# Side-chain substitutions in a minibinder for the BP74 N-terminal domain-containing protein

A phenylalanine at the end of a strand marks the site studied here on the BP74 N-terminal domain-containing protein. It leads into a loop in which hydrophobic residues lie between two glutamates, with a pair of histidines nearby. The binder is a helical protein of 78 residues. All structures and binding effects described here are computed by a predictive model, and none is measured.

Target sequence: MATPTRFAFTQPSSPGTEFIIELTDENTIAHARRILSGEEKNEIHVHGRIIKRTQPYNPRFSFHLDPATIRFFEIAIEVCDANMVYVEDHLDEAGGAFLPGGHWCPWDSKLTREVT

Starting binder sequence: QRERERERYREEMLEEFEKLVEELKEEIRKNGFDEEDIDFLEDILQSIEEEMENGPNEDILQFLREIYLRLKEYRRRQ

Folding the sequences together gives this model.
Amino acid sequence: MATPTRFAFTQPSSPGTEFIIELTDENTIAHARRILSGEEKNEIHVHGRIIKRTQPYNPRFSFHLDPATIRFFEIAIEVCDANMVYVEDHLDEAGGAFLPGGHWCPWDSKLTREVT
Amino acid sequence: QRERERERYREEMLEEFEKLVEELKEEIRKNGFDEEDIDFLEDILQSIEEEMENGPNEDILQFLREIYLRLKEYRRRQ
């Protein structure tokens, strides 16, 4: 188990808002760093399962992504694609027909920085 | 009667749903994704299956059609 490492991503559809994720798997952390360096250009879209509880590292939102489930993917999957502000505004609906299973895969997500 | 038509439509949706789920499982395996990506896609499919059990829904079926098209497009580009 690696030291927990945090990254921020943004969505063009929610300009000016950062979402913070925490990664605990060393391979996933290395993957995120390759995205930031530009070495990885394909598997760059965040996905994970929503936990409906605020984490101190992601204070702008009433939810966070379960660190154990966060990966990066190459393919657009519409059923789990949603804007972060929309998810926040409809959080009580997530995990039903909206975002089945609590899966969230914001297609236009872009990792922007490692949080230090 | 209209209720019989709705029942028939629902049955057709479930038949297409089951066919698409089987085709998607095959397509996922054919694309050569690693195990973690396969697990992700299969978890999404399972969650969709659970939603269809709550009530057949054309929007959910359309999501399956879209995933299928995306996986086909992805493989073609490989």

The binder initially meets the target through helices 2 and 3 and the loop before helix 2. Each design is built on, and compared with, the best design so far, called the baseline.

## Helix 2 and neighbouring contacts

Consider D43Q, at a helix 2 aspartate that only grazes target H103. Relative to the baseline, predicted affinity is sharply lowered. The variant has no reliable pose, and so faint an original contact does not explain the loss.

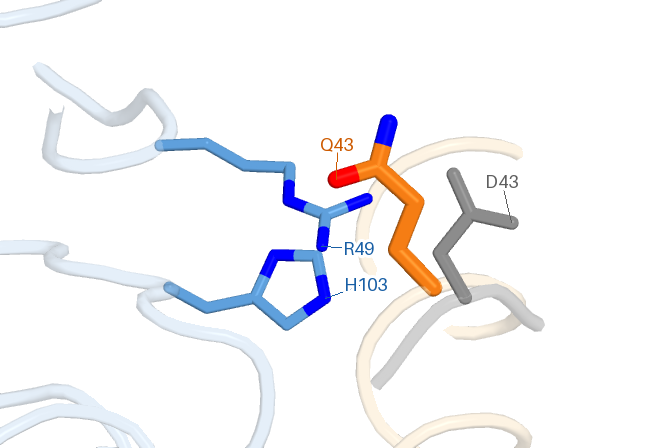
D43Q overlaid on the baseline pose near target R49 and H103, with the old side chain gray, the new one orange and target residues blue. Dashes in these pictures mark polar contacts in a single prediction; the text goes by what most predictions agree on, which may be fewer bonds.

The next design pairs F40N with F63W. Binder F40, in helix 2, rests on target H47 and F73, while F63, in helix 3, lies against target E78 and V79. The variant is predicted to engage the target far less strongly than the baseline. Its placement is uncertain, and either the lost ring at 40 or the added bulk at 63 could be responsible.

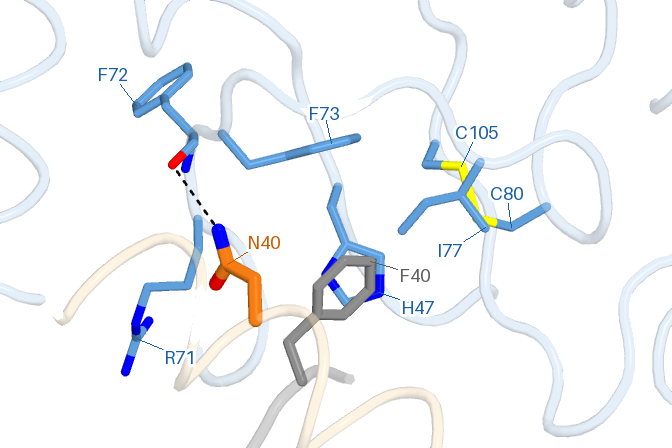
F40N among target H47, F73, I77, C80 and C105.

E51T and I67V shorten one side chain on each helix. Binder E51 covers target G96, A97 and P100 and hydrogen-bonds to the A97 backbone, and binder I67 touches target I77. In the model, the pair seems to hurt binding badly. No dependable complex emerges. Both replacements may fall short of their partners, but their effects cannot be separated.

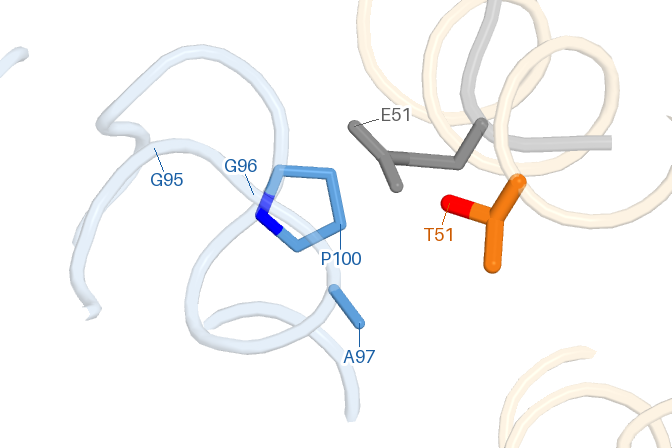
E51T overlaid on the baseline pose beside target G96, A97 and P100.

L41M replaces a helix 2 leucine that leans on target F73. The mutant is expected to bind much less avidly than the baseline. The model cannot place it with confidence. Since methionine is also hydrophobic, the branched shape of leucine may be what matters.

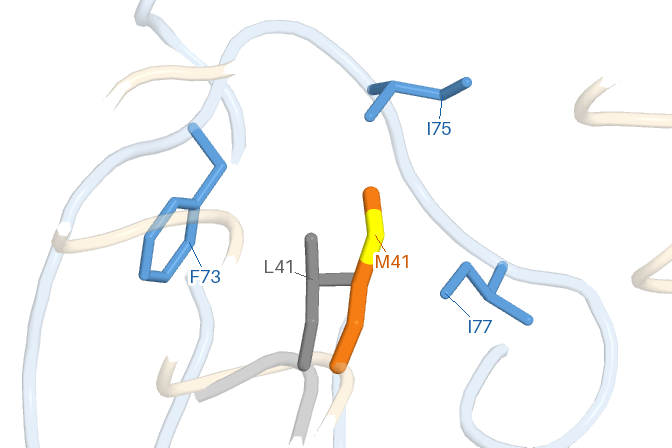
L41M beside target F73, I75 and I77.

E36L removes a helix 2 glutamate that lies along target R71 and forms a salt bridge with it. The prediction classes the substitution as strongly affinity-reducing. No trustworthy pose remains, plausibly because leucine offers nothing to the arginine's charge.

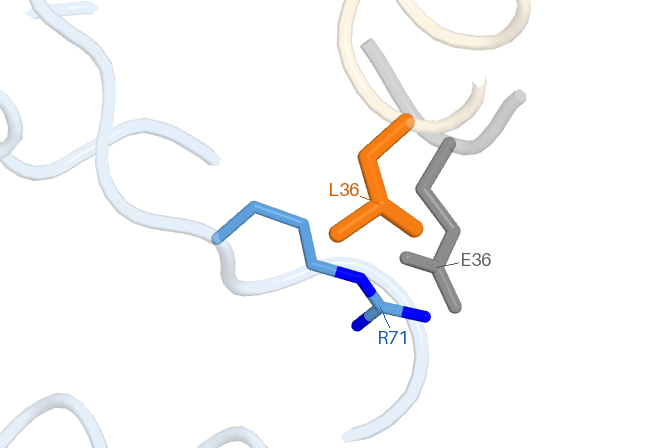
E36L next to target R71.

## The surface around target I75

Binder F33, in the loop before helix 2, contacts target F73 and I75. When F33L is introduced, the modelled complex is tighter. Leucine keeps the I75 contact and gives up F73, which suggests that a smaller hydrophobic group fits this edge more comfortably. F33L enters the baseline.

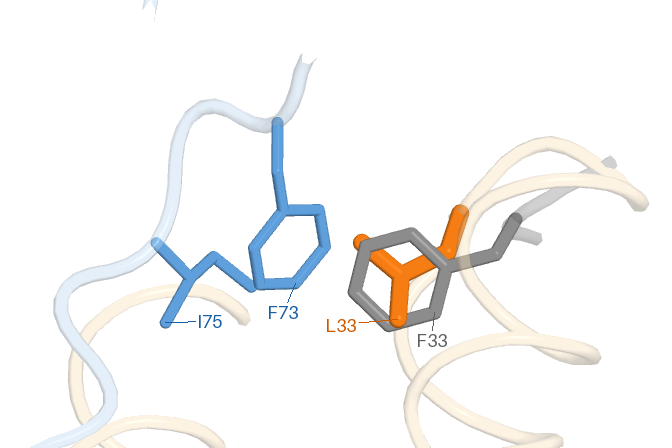
F33L with target F73 and I75.

Consider next Y74I, at a helix 3 tyrosine lying across target E74 and I75. Computed affinity falls far below the baseline. Isoleucine retains only I75, although binder R70 gains a hydrogen bond to the backbone of target A76. The long, flat ring probably covers this edge better than a compact side chain can.

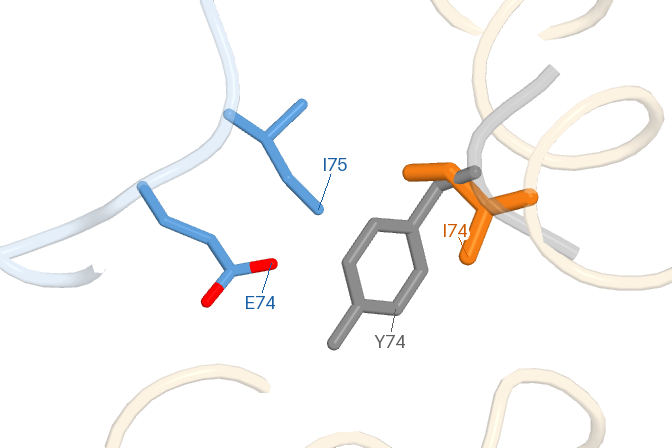
Y74I with target E74 and I75.

D34S and D37T remove aspartates from the binder's loop and helix 2, respectively. Both sit close to the like charge of target E43, and D37 also touches target F73. The variant is predicted to engage the target more strongly than the baseline. S34 now hydrogen-bonds to target E43 and, through its backbone, to target E74, while T37 both touches and hydrogen-bonds to E74. Binder L33 gains contact with target E74, and binder R70 and L71 with target I75, although binder L41 leaves target F73. Exchanging repulsion for hydrogen bonds is the likely benefit, but neither substitution can be credited alone. Both are carried forward.

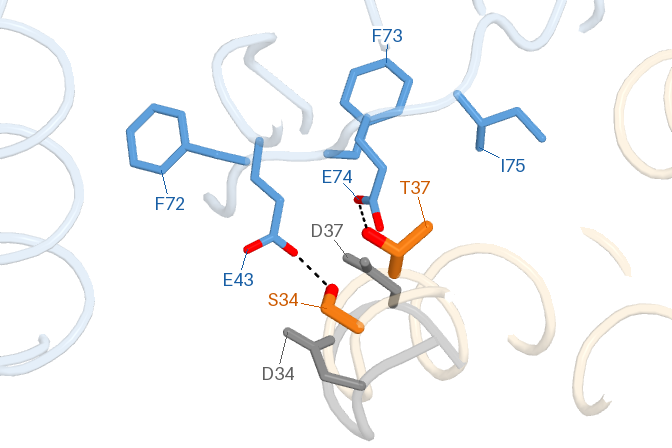
D34S and D37T near target E43, F73 and E74.

L71Q alters the helix 3 leucine that has just come to rest on target I75. By the model's assessment, it seems to harm binding severely. The pose becomes unreliable, perhaps because a polar amide is a poor cover for isoleucine.

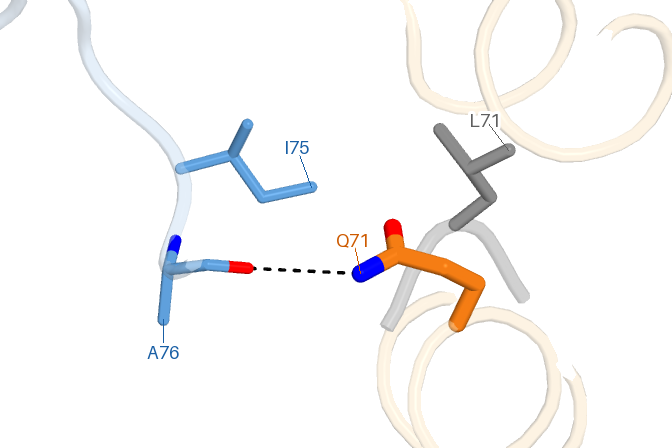
L71Q beside target I75 and A76.

## The hydrophobic centre and its borders

F40V and L41N change adjacent residues of helix 2. In the current baseline, F40 nestles among target H47, F73, C80 and C105, and L41 touches target I77. The double mutant is expected to bind far less avidly. V40 contacts target H47, R71 and F73 but neither cysteine, and N41 touches target A76 and hydrogen-bonds to the backbone of target I75 and I77. The bonds from binder S34 and T37 to target E74 are also rearranged or lost. The new polar contacts apparently do not repay the lost hydrophobic packing.

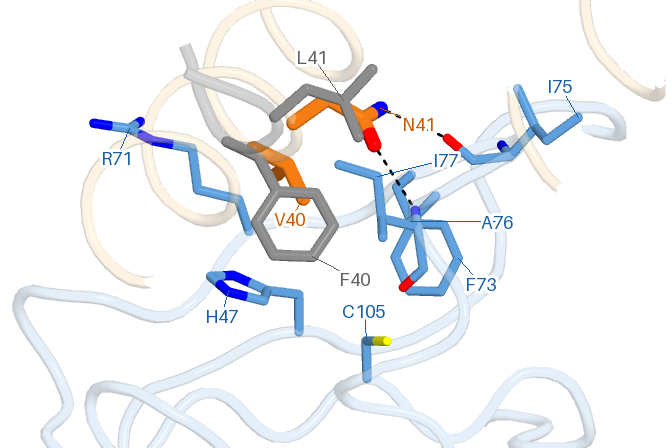
F40V and L41N with target H47, R71, F73, I75 and I77.

F40D changes the same ring on its own, at its seat among target H47, F73 and the cysteines. This substitution is modelled as strongly affinity-reducing. Aspartate hydrogen-bonds to target H47 and touches R71, but reaches neither F73 nor the cysteines. The backbone of binder D43 gains a bond to target H103, while binder R70 loses target I75. A small, charged group probably leaves this largely nonpolar recess unfilled.

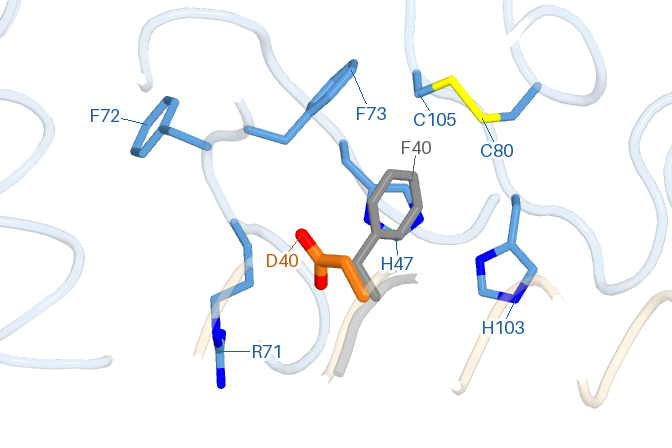
F40D among target H47, R71, F73, C80 and C105.

Binder T37 lies against target E74 and hydrogen-bonds to it. With T37H, the predicted complex is much weaker. Histidine turns to target F73 and I75, and binder S34 loses its bonds to target E43 and E74. Binder Y74 gains a bond to target E74, but the larger ring at 37 appears to disrupt a network that suits small side chains.

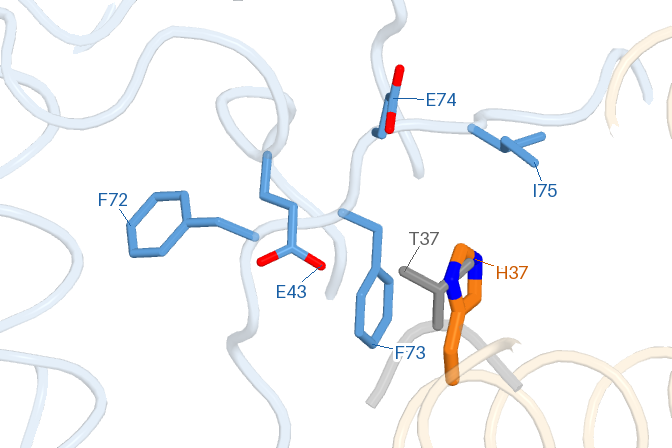
T37H near target E43, F73, E74 and I75.

Consider I67Q, which places an amide where helix 3 touches target I77. Predicted affinity is raised relative to the baseline. Glutamine preserves that contact and adds hydrogen bonds to the backbone of target A76 and E78. Binder R70 also bonds to the A76 backbone, and binder F40 shifts from target F73 toward I77 and H103. Glutamine probably has the reach to satisfy the loop's backbone while still packing with its methylene groups. I67Q joins the baseline.

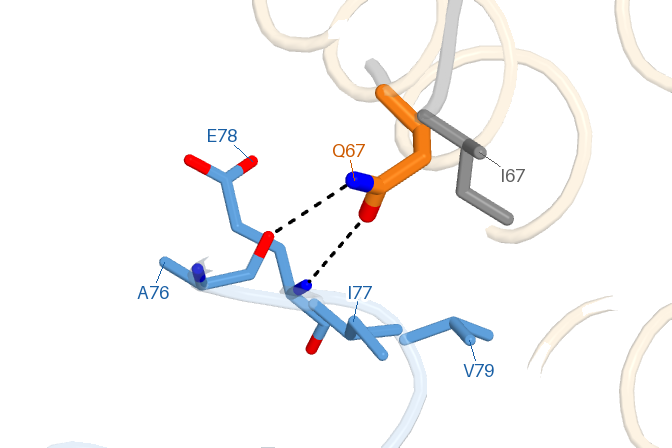
I67Q along target A76, I77, E78 and V79.

F40L is combined with P56K. Binder F40 now contacts target H47, I77, C80, H103 and C105, whereas P56, in a binder loop, has no persistent partner. The variant is computed to engage the target far less strongly than the baseline. L40 touches target H47, R71 and F73, and K56 merely brushes target A97. Binder D43 gains a salt bridge to target R71, but binder T37 loses its bond to target E74 and binder E51 releases target A97. Leucine may fill the recess poorly, though removing the proline could also contribute.

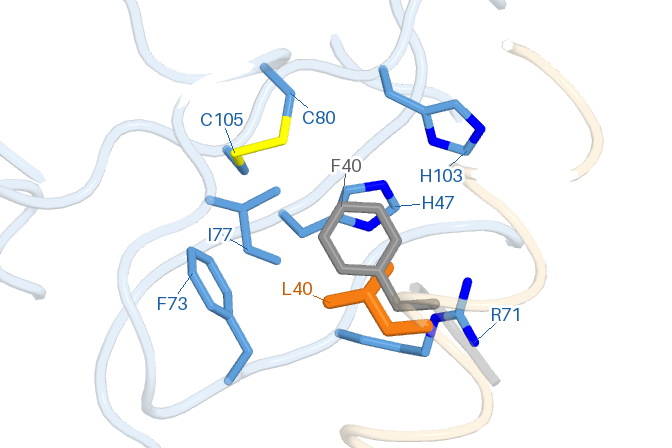
F40L among target H47, R71, F73, I77, C80, H103 and C105.

## The rim of the interface

E36D shortens a helix 2 acid that, in this baseline, sits near the like charge of target E43. In the prediction it seems roughly binding-neutral. Aspartate touches target R71. Taken with E36L on the starting design, this suggests that an acidic or polar character matters more here than length. The baseline keeps E36.

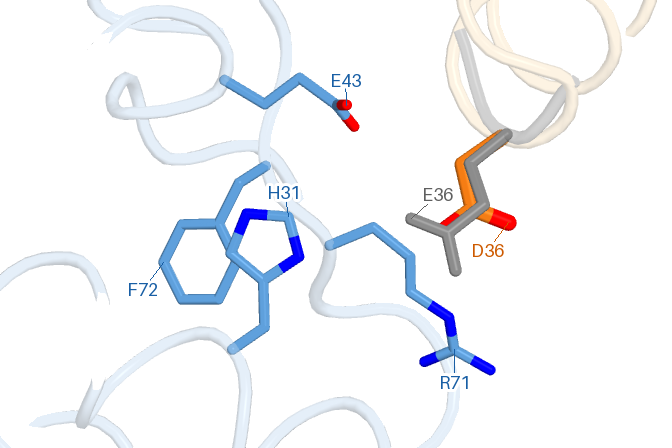
E36D near target E43 and R71.

R70K exchanges one basic residue for another in helix 3. The arginine lies on target I75 and A76, hydrogen-bonds to the A76 backbone and forms a salt bridge with target E78. The mutant is expected to bind much less avidly than the baseline. Lysine keeps only the salt bridge, so the packing and hydrogen bonding of the broad guanidinium group seem to matter beyond its charge.

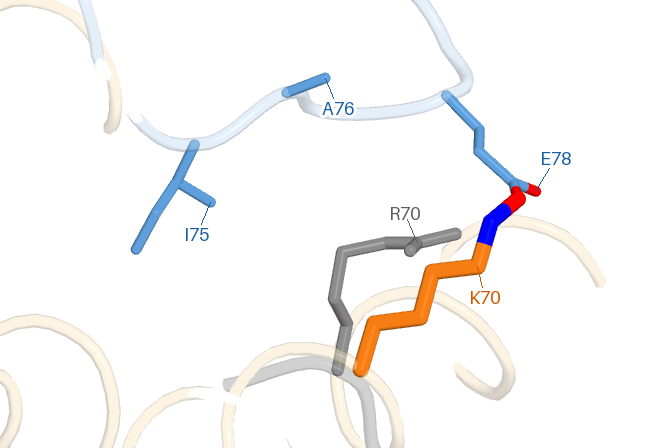
R70K with target I75, A76 and E78.

F40E and F63Y alter the binder ring in the recess by target H47 and the cysteines, and the ring on target E78 and V79. The pair is predicted to be strongly affinity-reducing. No credible pose is obtained. An acid at 40 would be expected to fare poorly, as in F40D, so the effect of the tyrosine remains unknown.

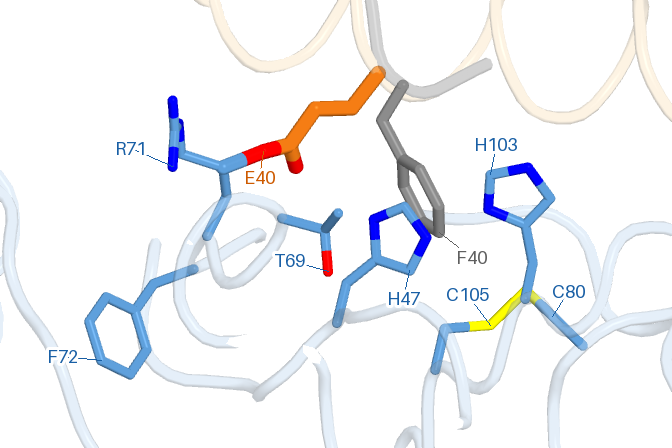
F40E among target H47, R71, C80, H103 and C105.

Binder L33 rests on target E74 and I75. When L33I is introduced, the modelled complex is far weaker, and its geometry cannot be trusted. Leucine and phenylalanine both branch farther from the backbone than isoleucine, which may explain why they are accommodated in this loop.

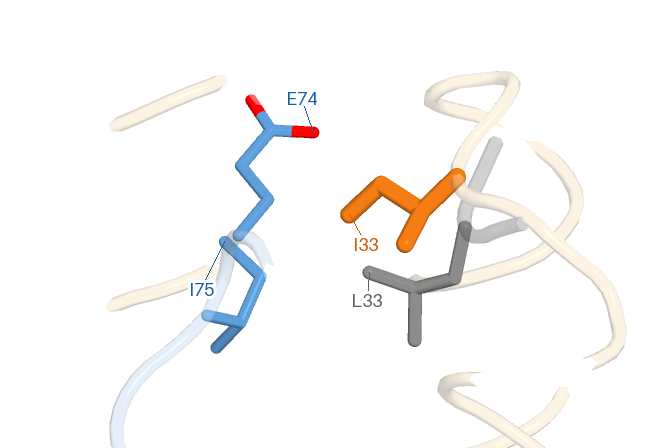
L33I beside target E74 and I75.

Consider S47E, at a helix 2 serine that hydrogen-bonds to target H103. Predicted affinity is greatly lowered relative to the baseline. The model settles on no reliable arrangement, possibly because a long, charged side chain cannot fit where the hydroxyl sits.

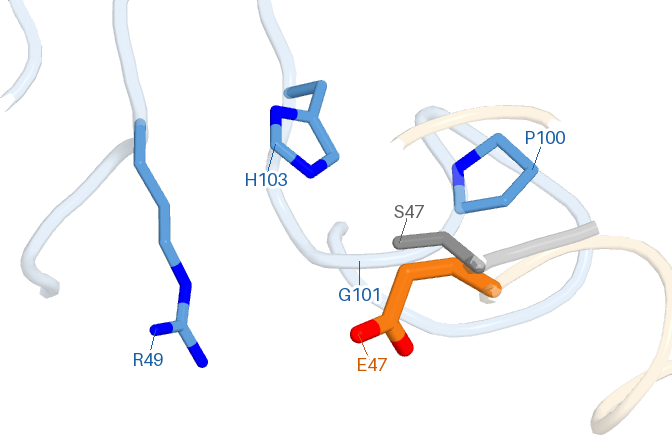
S47E near target R49, P100, G101 and H103.

## The complete interface

The best design overall carries F33L, D34S, D37T and I67Q. It is predicted to bind far better than the starting design, with a confidently modelled interface.

Final binder sequence: QRERERERYREEMLEEFEKLVEELKEEIRKNGLSEETIDFLEDILQSIEEEMENGPNEDILQFLREQYLRLKEYRRRQ

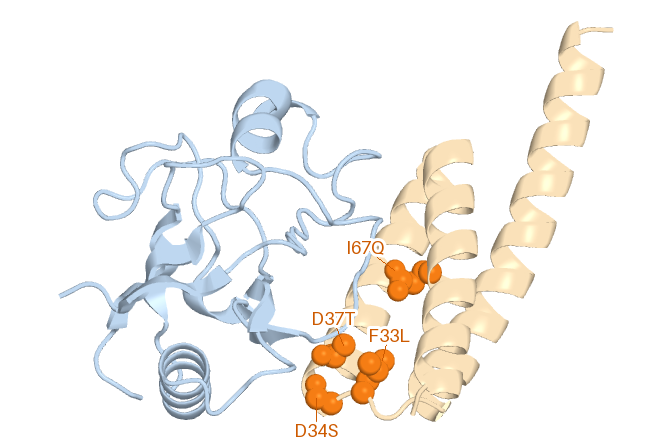
The final complex, with the target pale blue, the binder pale orange and side chains that differ from the start as orange spheres.

The predictions favor a hydrophobic centre, with binder F40 in the recess formed by target H47, I77, C80, H103 and C105. Every design lacking that ring fares much worse, although only F40D isolates the position. Around it, they favor leucine at binder position 41 against target I77, and L33, L71 and Y74 around target I75. Binder I44, I48, E51 and F63 extend the contact surface, but none is varied alone.

At the borders, the predictions favor glutamine at binder position 67 and arginine at 70 to bond with the backbone of the target's A76–E78 loop. Small, neutral hydroxyl residues suit binder positions 34 and 37 near target E43 and E74, and position 47 beside target H103. Either acid serves at binder position 36, and aspartate is preferred to glutamine at 43 for reasons that remain unclear.

They disfavor a pair of acids at binder positions 34 and 37, bulkier residues at 37 or 47, and polar replacements at 40 or 71. Even conservative substitutions such as L33I, L41M and R70K carry large predicted losses, suggesting that this target is as sensitive to side-chain shape as to chemical class.